# Mutating a nanobody against a bacterial dehydratase

The starting design was a 112-residue nanobody (VHH) set against a sheet of strands and an adjoining loop on 3-hydroxyacyl-[acyl-carrier-protein] dehydratase from Desulfoluna. Every structure was predicted and every binding outcome inferred from those predictions, with nothing measured.

Target sequence, possibly a single domain: MTATLSGVFCFDGADPLYEGHFPGNPVVPGSLVVEAFYKRLQEAGHAPIEAKNFRFRSFVPPGSYPYTVRCENGRAACRLFHGETPAVTGEMVLP

Starting nanobody: EVQLVESGGGLVQAGGSLRLSCVASGINVRFYALAWYRQPPGNERDWVATIGGDIITYADSVKGRFTVSRDNAKNTLYLQMNSLEPEDTATYYCWDYENEIWGQGTLVTVSS

In silico complex, binder last:
Amino acid sequence: MTATLSGVFCFDGADPLYEGHFPGNPVVPGSLVVEAFYKRLQEAGHAPIEAKNFRFRSFVPPGSYPYTVRCENGRAACRLFHGETPAVTGEMVLP
Amino acid sequence: EVQLVESGGGLVQAGGSLRLSCVASGINVRFYALAWYRQPPGNERDWVATIGGDIITYADSVKGRFTVSRDNAKNTLYLQMNSLEPEDTATYYCWDYENEIWGQGTLVTVSS
């Protein structure tokens, strides 16, 4: 059975982690995006065991971003949107 | 066969109000991240607002004037537009992030 989760992730603009390699142009670290999806799946009652094939297709400054997760056949397809275009895509393996 | 059908557009005077509807089929508006966009004549589509879970976000240009809501029983997303300005003239679209599908649009014209 296919299940869809969606919502909005908020990445706090004041977090000093965002000032990494581009001072004055803060960027959300990719690991925080993956962690946000992991935590969201846990809140939905899943137990993700592996993150695979996460691709960071565009720059993700701090802010609020819509996301979708499609759970099907032991996999969760994750997308984070910047506008109408996915900025991050990846999957989580579910037991 | 996901469909989004917008309605409620029309001609309204500046300072007026209008409520747009987006009726969905093939998805459940309760569980899907959805957005309103608008396309002013001769321009690109601009983001207006997004609803996902319990979070609603708005473009700065519409904050305090526009409100998004859902009616889960009617599977409908609403955009309540108050204090309308001529710059709000556009075709308004609803967007489904999961399926990457637009509705057909509904035209709003704000005259002064």
């Amino acid at each position: 059975m296919t299940a869809t989760l969606s919502g909005v992730f908020c990445f706090d603009g004041a977090d000093p982690l965002y000032e990494g390699h581009f001072p004055g142009n803060p960027v959300v670290p990719g690991s925080l995006v993956v962690e946000a999806f992991y935590k969201r799946l846990q809140e939905a009652g899943h137990a993700p065991i592996e993150a695979k094939n996460f691709r960071f297709r565009s720059f993700v400054p701090p802010g609020s971003y819509p996301y979708t997760v499609r759970c099907e056949n032991g996999r969760a397809a994750c997308r984070l949107f910047h506008g109408e275009t996915p900025a991050v895509t990846g999957e989580m393996v579910l037991p | 066969e996901v469909q989004l059908v917008e309605s409620g557009g029309g001609l309204v005077q500046a300072g007026g109000s209008l409520r747009l509807s987006c009726v969905a089929s093939g998805i459940n508006v309760r569980f899907y991240a959805l957005a309103w966009y608008r396309q002013p004549p001769g321009n690109e589509r601009d983001w207006v607002a997004t609803i996902g879970g319990d979070i609603i976000t708005y473009a700065d240009s519409v904050k305090g004037r526009f409100t998004v809501s859902r009616d889960n029983a009617k599977n409908t997303l609403y955009l309540q537009m108050n204090s309308l300005e001529p710059e709000d003239t556009a075709t308004y679209y609803c967007w489904d992030y999961e399926n990457e599908i637009w509705g057909q649009g509904t035209l709003v014209t704000v005259s002064s």

Residues are numbered sequentially along each chain, not by an antibody scheme. In CDR1, the backbones of Phe31 and Ala33 hydrogen-bonded to target Ser6, and Tyr32 rested on target Thr4. In CDR2, Thr50 lay against target Pro66 and Ile55 against target Val8. CDR3 placed Tyr97 on target Pro66 and Phe81, Glu98 in salt bridges with target Arg70 and Arg79, and Glu100 in another with Arg79. The nanobody's Tyr37, Trp95 and Trp102 gathered around Glu84 in the target's loop.

Each mutant was built from the best design so far, the incumbent, and compared with it. Mutations always refer to the nanobody.

## CDR2 beside the contact surface

Ile56 to Pro underperformed badly in silico. The isoleucine had made no steady contact with the target, yet the mutant had no reliable docked arrangement. Proline lacks an amide hydrogen and restricts the backbone, so it may have distorted the segment that presented neighbouring Ile55.

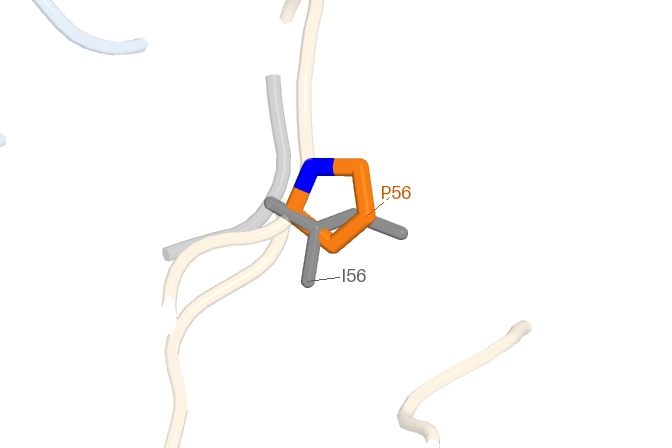
Ile56 to Pro overlaid on the earlier pose, with the old side chain gray, the new one orange and no target residue (blue in these close-ups) near enough to draw. These views use one predicted model apiece and draw its polar contacts as dashes; the text follows the consensus of the predictions, so the two can differ.

## CDR3 at target Pro66 and Phe81

Changing Tyr97 to Trp made the nanobody far less likely to bind, by the model. Tyrosine had lain against target Pro66 and Phe81, both natural partners for an aromatic ring, whereas the mutant could not be placed with confidence. Tryptophan's double ring may have been too large for the space.

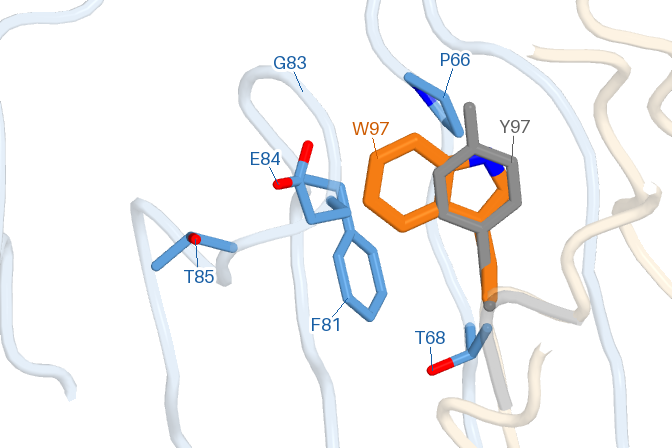
Tyr97 to Trp overlaid on the earlier pose, with target Pro66, Thr68, Phe81 and Glu84.

Tyr97 to Met also underperformed by a wide margin in silico, leaving the pose uncertain. Methionine is hydrophobic but flexible, and it lacks a flat face. Greasiness alone apparently could not replace the ring's fit against the target's proline and phenylalanine.

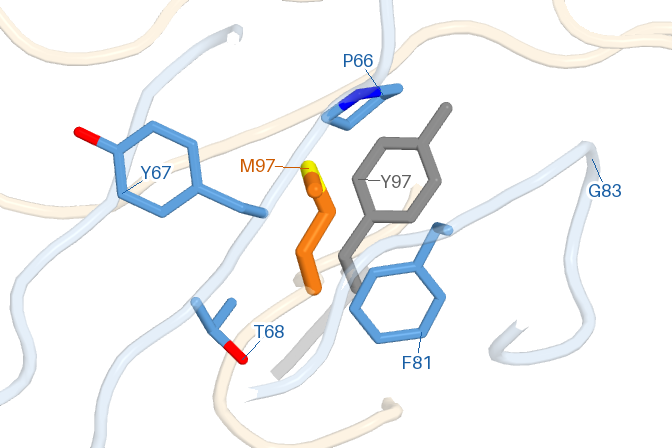
Tyr97 to Met near target Pro66, Tyr67, Thr68 and Phe81.

## CDR1 along the target's first strand

Tyr32 to Phe, paired with Ala33 to Gly, was much less likely to bind, by the model. The original residues had touched target Thr4 and hydrogen-bonded to target Ser6, but no dependable complex emerged for the mutant. Glycine could have loosened the bonding backbone, although the loss of the tyrosine hydroxyl was not tested separately.

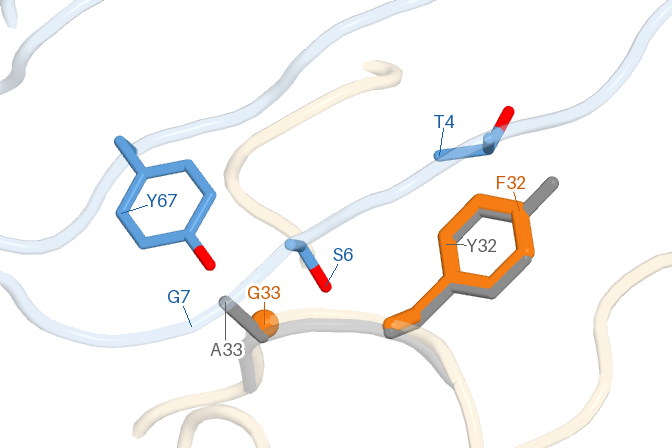
Tyr32 to Phe and Ala33 to Gly overlaid on the earlier pose, with target Thr4, Ser6, Gly7 and Tyr67.

A second pairing, Tyr32 to Gln with Ala33 to Leu, underperformed heavily in silico. The same contacts with target Thr4 and Ser6 were at stake, and the docking again became unreliable. Leucine may have crowded a close approach to the strand, but either mutation could have been responsible.

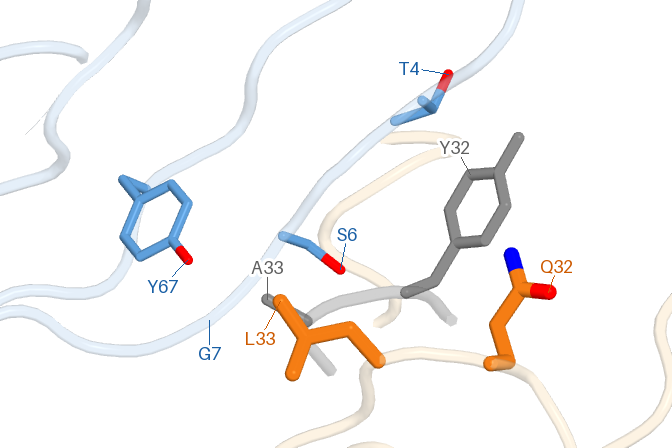
Tyr32 to Gln and Ala33 to Leu beside target Thr4, Ser6, Gly7 and Tyr67.

## The CDR2 glycines and the CDR3 ring

With Gly53 to Phe and Tyr97 to Lys together, the nanobody was far less likely to bind, by the model. Gly53 had only grazed target Ser6 and Gly7, and the mutant found no convincing pose. Added bulk near that strand and a charge against target Pro66 and Phe81 were both plausible causes.

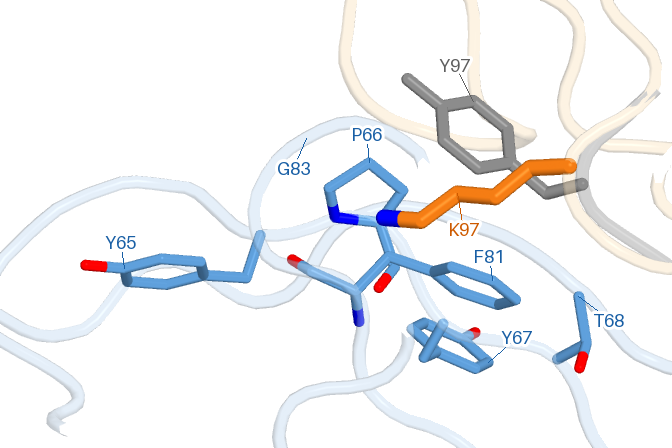
Tyr97 to Lys overlaid on the earlier pose, with target Tyr65, Pro66, Thr68 and Phe81.

Tyr97 to Phe performed about as well as the incumbent in silico and was not retained. Phenylalanine covered target Pro66 and Phe81 just as tyrosine had. Removing only the hydroxyl made a clean test, which suggested that the six-membered ring did the useful work.

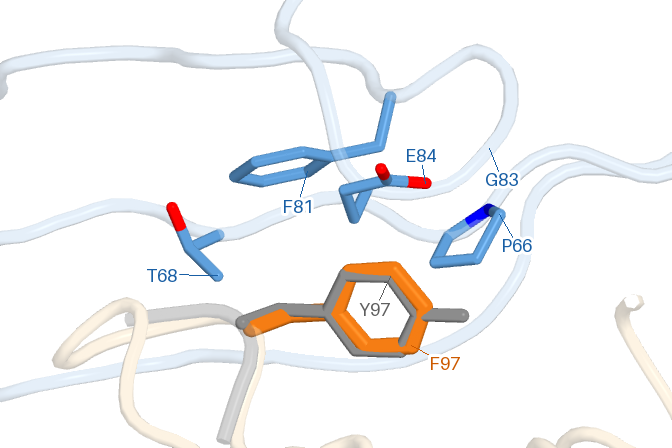
Tyr97 to Phe beside target Pro66, Thr68, Phe81 and Gly83.

Gly52 to Ser left the design much less likely to bind, by the model. The glycine had brushed target Gly7 and Val8, and even this small addition made the pose doubtful. There may have been no room for a side chain, or the loop may have needed backbone angles that glycine adopts most easily.

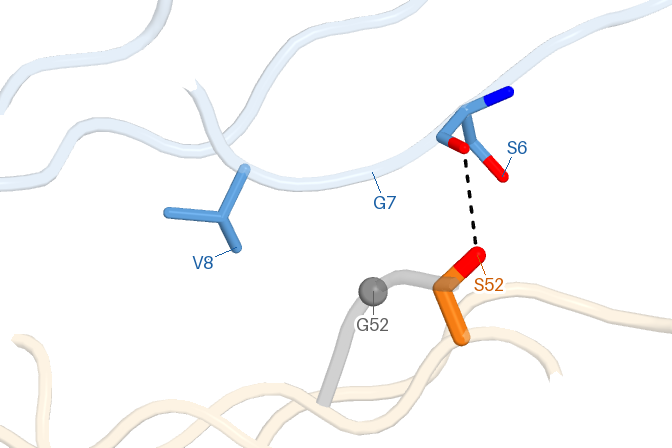
Gly52 to Ser next to target Ser6, Gly7 and Val8.

## The flanks of the interface

Phe31 to Leu outperformed the starting design in silico and became the incumbent. Both residues hydrogen-bonded to target Ser6 through the backbone, so the contacts did not explain the gain. The smaller side chain may have suited CDR1 itself.

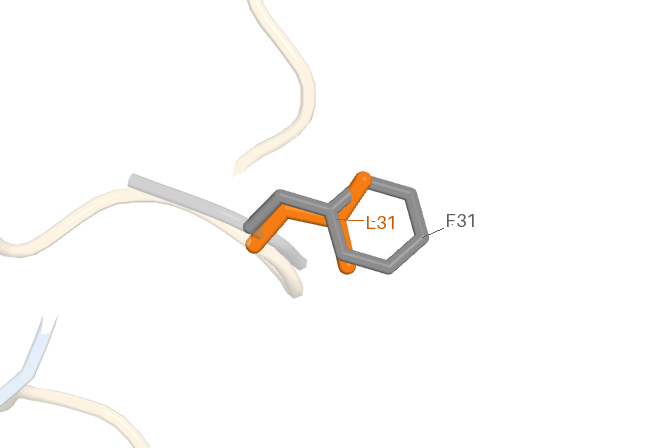
Phe31 to Leu, with no target residue close enough to be drawn.

On this Leu31 background, Glu100 to Thr was less likely to bind, by the model. Glutamate had formed a salt bridge with target Arg79, which the shorter, neutral threonine scarcely reached. Losing that charge pair was the likely cost.

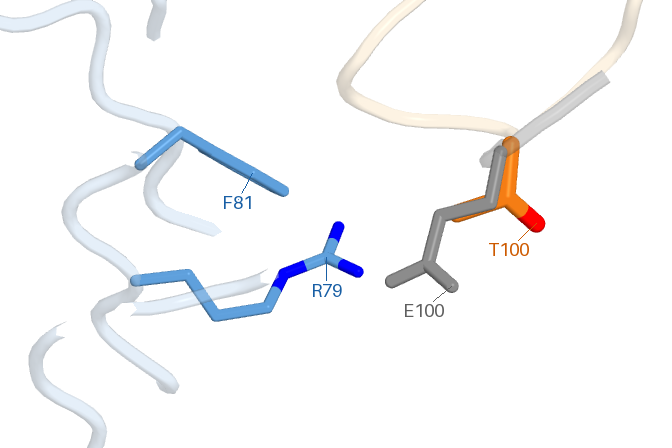
Glu100 to Thr near target Arg79 and Phe81.

Thr57 to Val came out level with the incumbent in silico, so threonine stayed. Valine, which is similar in shape but has a methyl in place of the hydroxyl, turned a faint touch on target Ser64 into steady packing. A firmer contact was not in itself enough to improve the prediction.

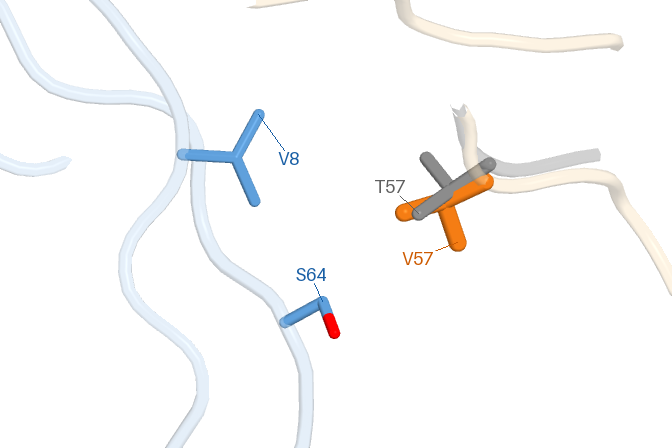
Thr57 to Val beside target Val8 and Ser64.

## The two stretches of target strand under CDR2 and CDR3

Gly53 to Asn combined with Tyr97 to Glu underperformed severely in silico. No trustworthy pose remained to show what replaced the light contact with target Ser6 and Gly7 or the packing on Pro66 and Phe81. A carboxylate seemed a poor match for the latter, nonpolar pair, but the glycine mutation may also have contributed.

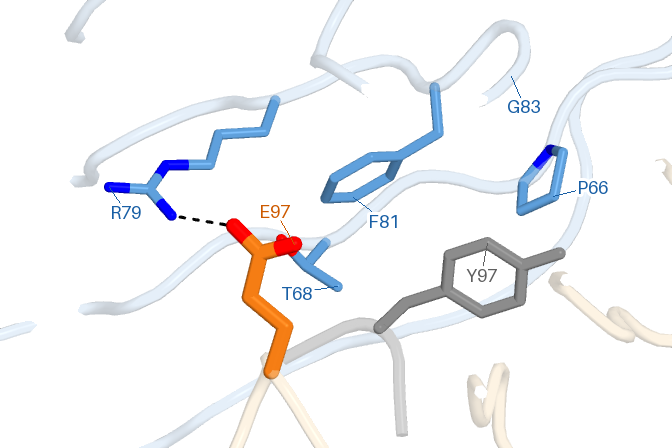
Tyr97 to Glu among target Pro66, Thr68, Arg79 and Phe81.

Gly52 to Gln was far less likely to bind, by the model. Where glycine had skimmed target Gly7 and Val8, the longer polar residue yielded no settled complex. As with serine, crowding or backbone strain could have outweighed any capacity for hydrogen bonding.

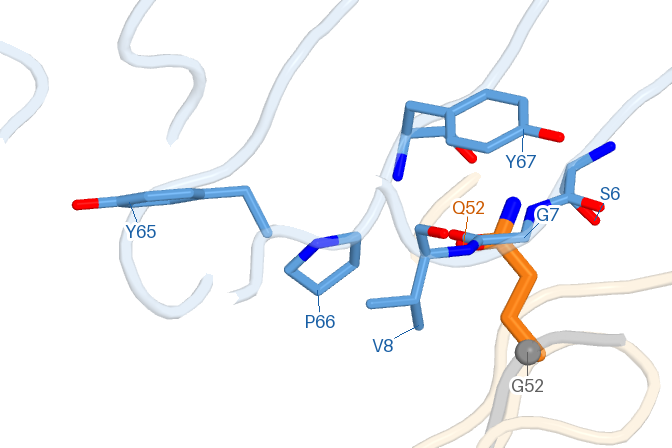
Gln replacing Gly52, overlaid on the earlier pose, with target Ser6, Gly7, Val8 and Pro66.

## CDR1 around target Ser6

Tyr32 to Ser outperformed the incumbent in silico and was carried forward with Leu31. The packing on target Thr4 disappeared, and serine only lightly touched target Ser6. The ring was evidently dispensable, and its removal may have let CDR1 settle differently, though no strong new contact accounted for the gain.

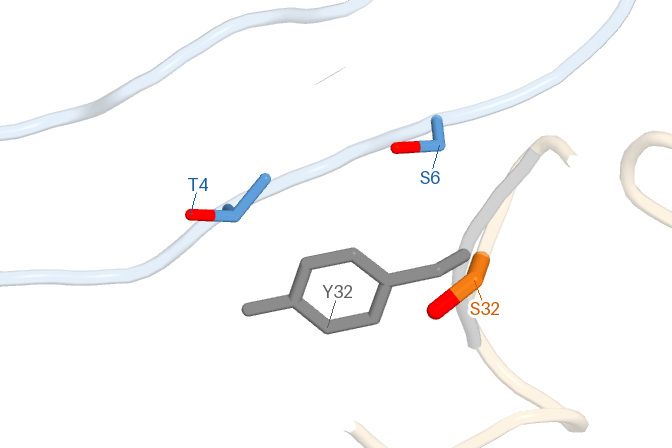
Tyr32 to Ser near target Thr4 and Ser6.

The double mutant Ala33 to Lys and Thr57 to Gln fell far short of this incumbent in silico. Ala33 had by now been in slight contact with target Ser6, Gly7 and Tyr67, and Thr57 with target Ser64. The mutant's placement was uncertain. All the tested replacements of Ala33 fared poorly, hinting that a lone methyl fitted best, but each had come with a second mutation.

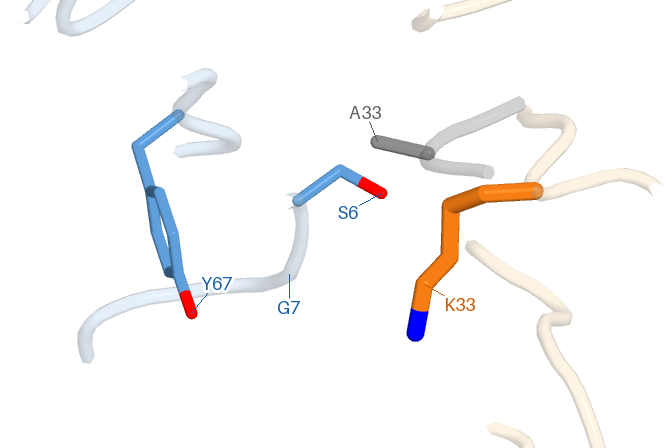
Ala33 to Lys beside target Ser6, Gly7 and Tyr67.

Leu31 to Asn plus Ser32 to Asn made binding much less likely, by the model. Asn31 formed a backbone hydrogen bond to target Ser6, which Leu31 had only grazed in the incumbent, and Asn32 stayed as marginal as serine. Elsewhere, the nanobody's Glu98 lost its hydrogen bond to target Thr68. The pair may have shifted the docking, a reminder to look beyond the mutated loop when a local bond appears.

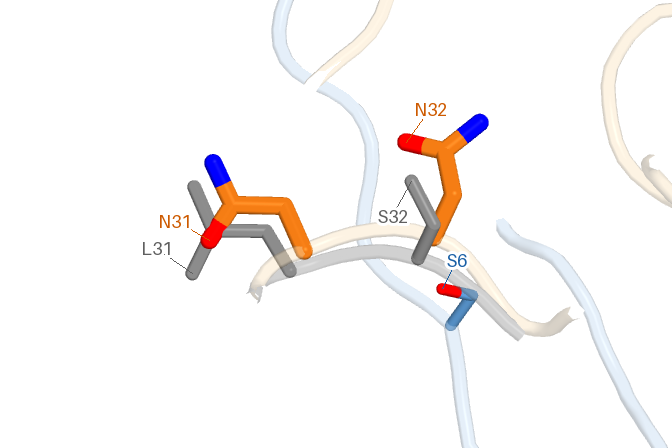
Leu31 to Asn and Ser32 to Asn near target Ser6.

## Around target Val8 and Arg70

Gly52 to Tyr underperformed sharply in silico. The glancing contact with target Gly7 and Val8 gave way to an unreliable pose. With small, long and aromatic replacements all faring alike, the position appeared to need glycine itself.

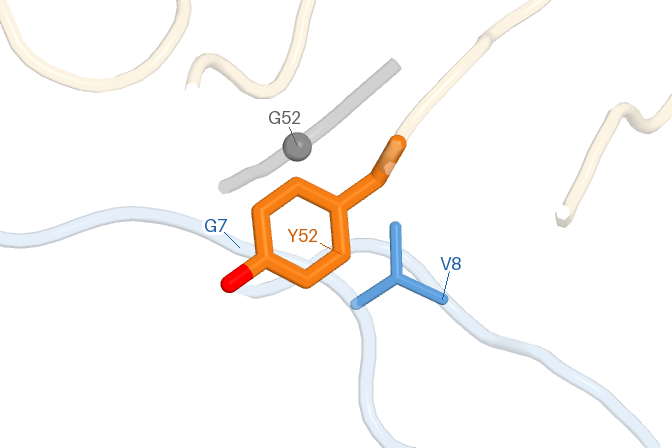
Gly52 to Tyr next to target Gly7 and Val8.

Thr57 to Tyr together with Glu98 to Gln outperformed the incumbent in silico, and both were kept. Where threonine had hardly reached target Ser64, tyrosine packed against it and Val8 and hydrogen-bonded to the Ser64 backbone. The nanobody's Ala33 also settled against target Ser6 and Gly7.

Gln98 gave up glutamate's salt bridges to target Arg70 and Arg79 and its hydrogen bond to Thr68, while keeping the packing on Thr4 and Thr68. Its side chain instead hydrogen-bonded to target Ser6 and Arg70 and to the backbones of Leu5 and Val69. Its own backbone bonded to Arg70 as well as Arg79. An amide can both donate and accept hydrogen bonds, which may suit this spot between strands better than a carboxylate does. Neither mutation was tested alone, so the credit belonged to the pair.

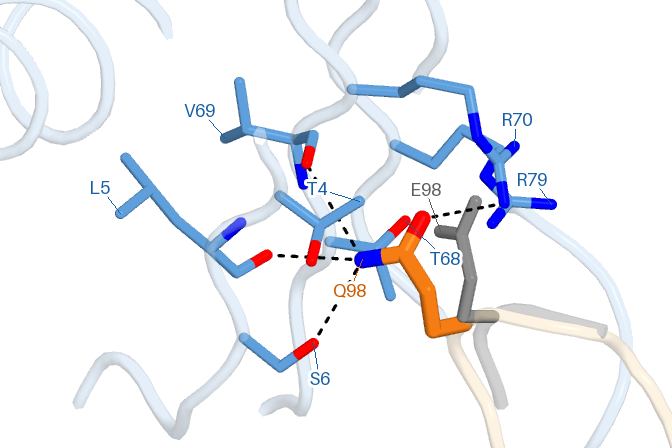
Glu98 to Gln among target Thr4, Leu5, Ser6, Thr68, Val69, Arg70 and Arg79.

## The interface as a whole

The best design carried Phe31 to Leu, Tyr32 to Ser, Thr57 to Tyr and Glu98 to Gln. It far outperformed the starting nanobody in silico, and its interface was predicted with confidence.

Final nanobody: EVQLVESGGGLVQAGGSLRLSCVASGINVRLSALAWYRQPPGNERDWVATIGGDIIYYADSVKGRFTVSRDNAKNTLYLQMNSLEPEDTATYYCWDYQNEIWGQGTLVTVSS

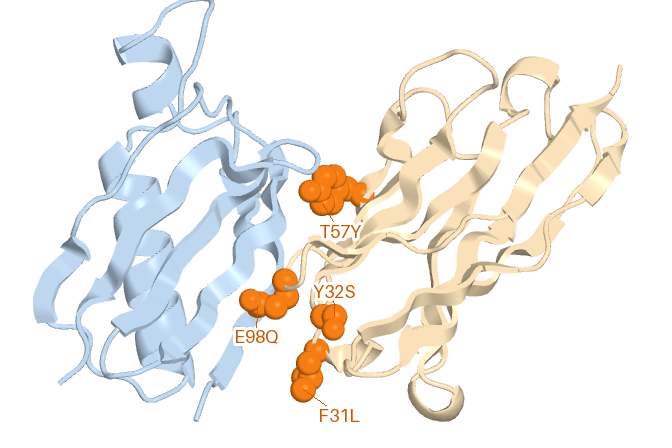
The final complex, with the target pale blue, the nanobody pale orange and the side chains that differ from the start as orange spheres.

The predictions favored a single aromatic ring, Tyr or Phe, at nanobody position 97 against target Pro66 and Phe81, and an acidic residue at 100 facing target Arg79. They favored Gln98, bonding across the target's strands, in combination with Tyr57 on target Val8 and Ser64. In CDR1 they preferred Leu31 and a small Ser32, with Ala33 left close to target Ser6 and Gly7. The nanobody's Thr50 and Ile55, and its Tyr37, Trp95 and Trp102 around target Glu84, also carried the interface but were never varied.

The predictions disfavored every side chain tried at Gly52, proline at 56, tryptophan or methionine at 97, and threonine at 100. On the weaker evidence of double mutants, they also argued against replacing Ala33 or Gly53, putting a charge at 97, or placing asparagines at both 31 and 32.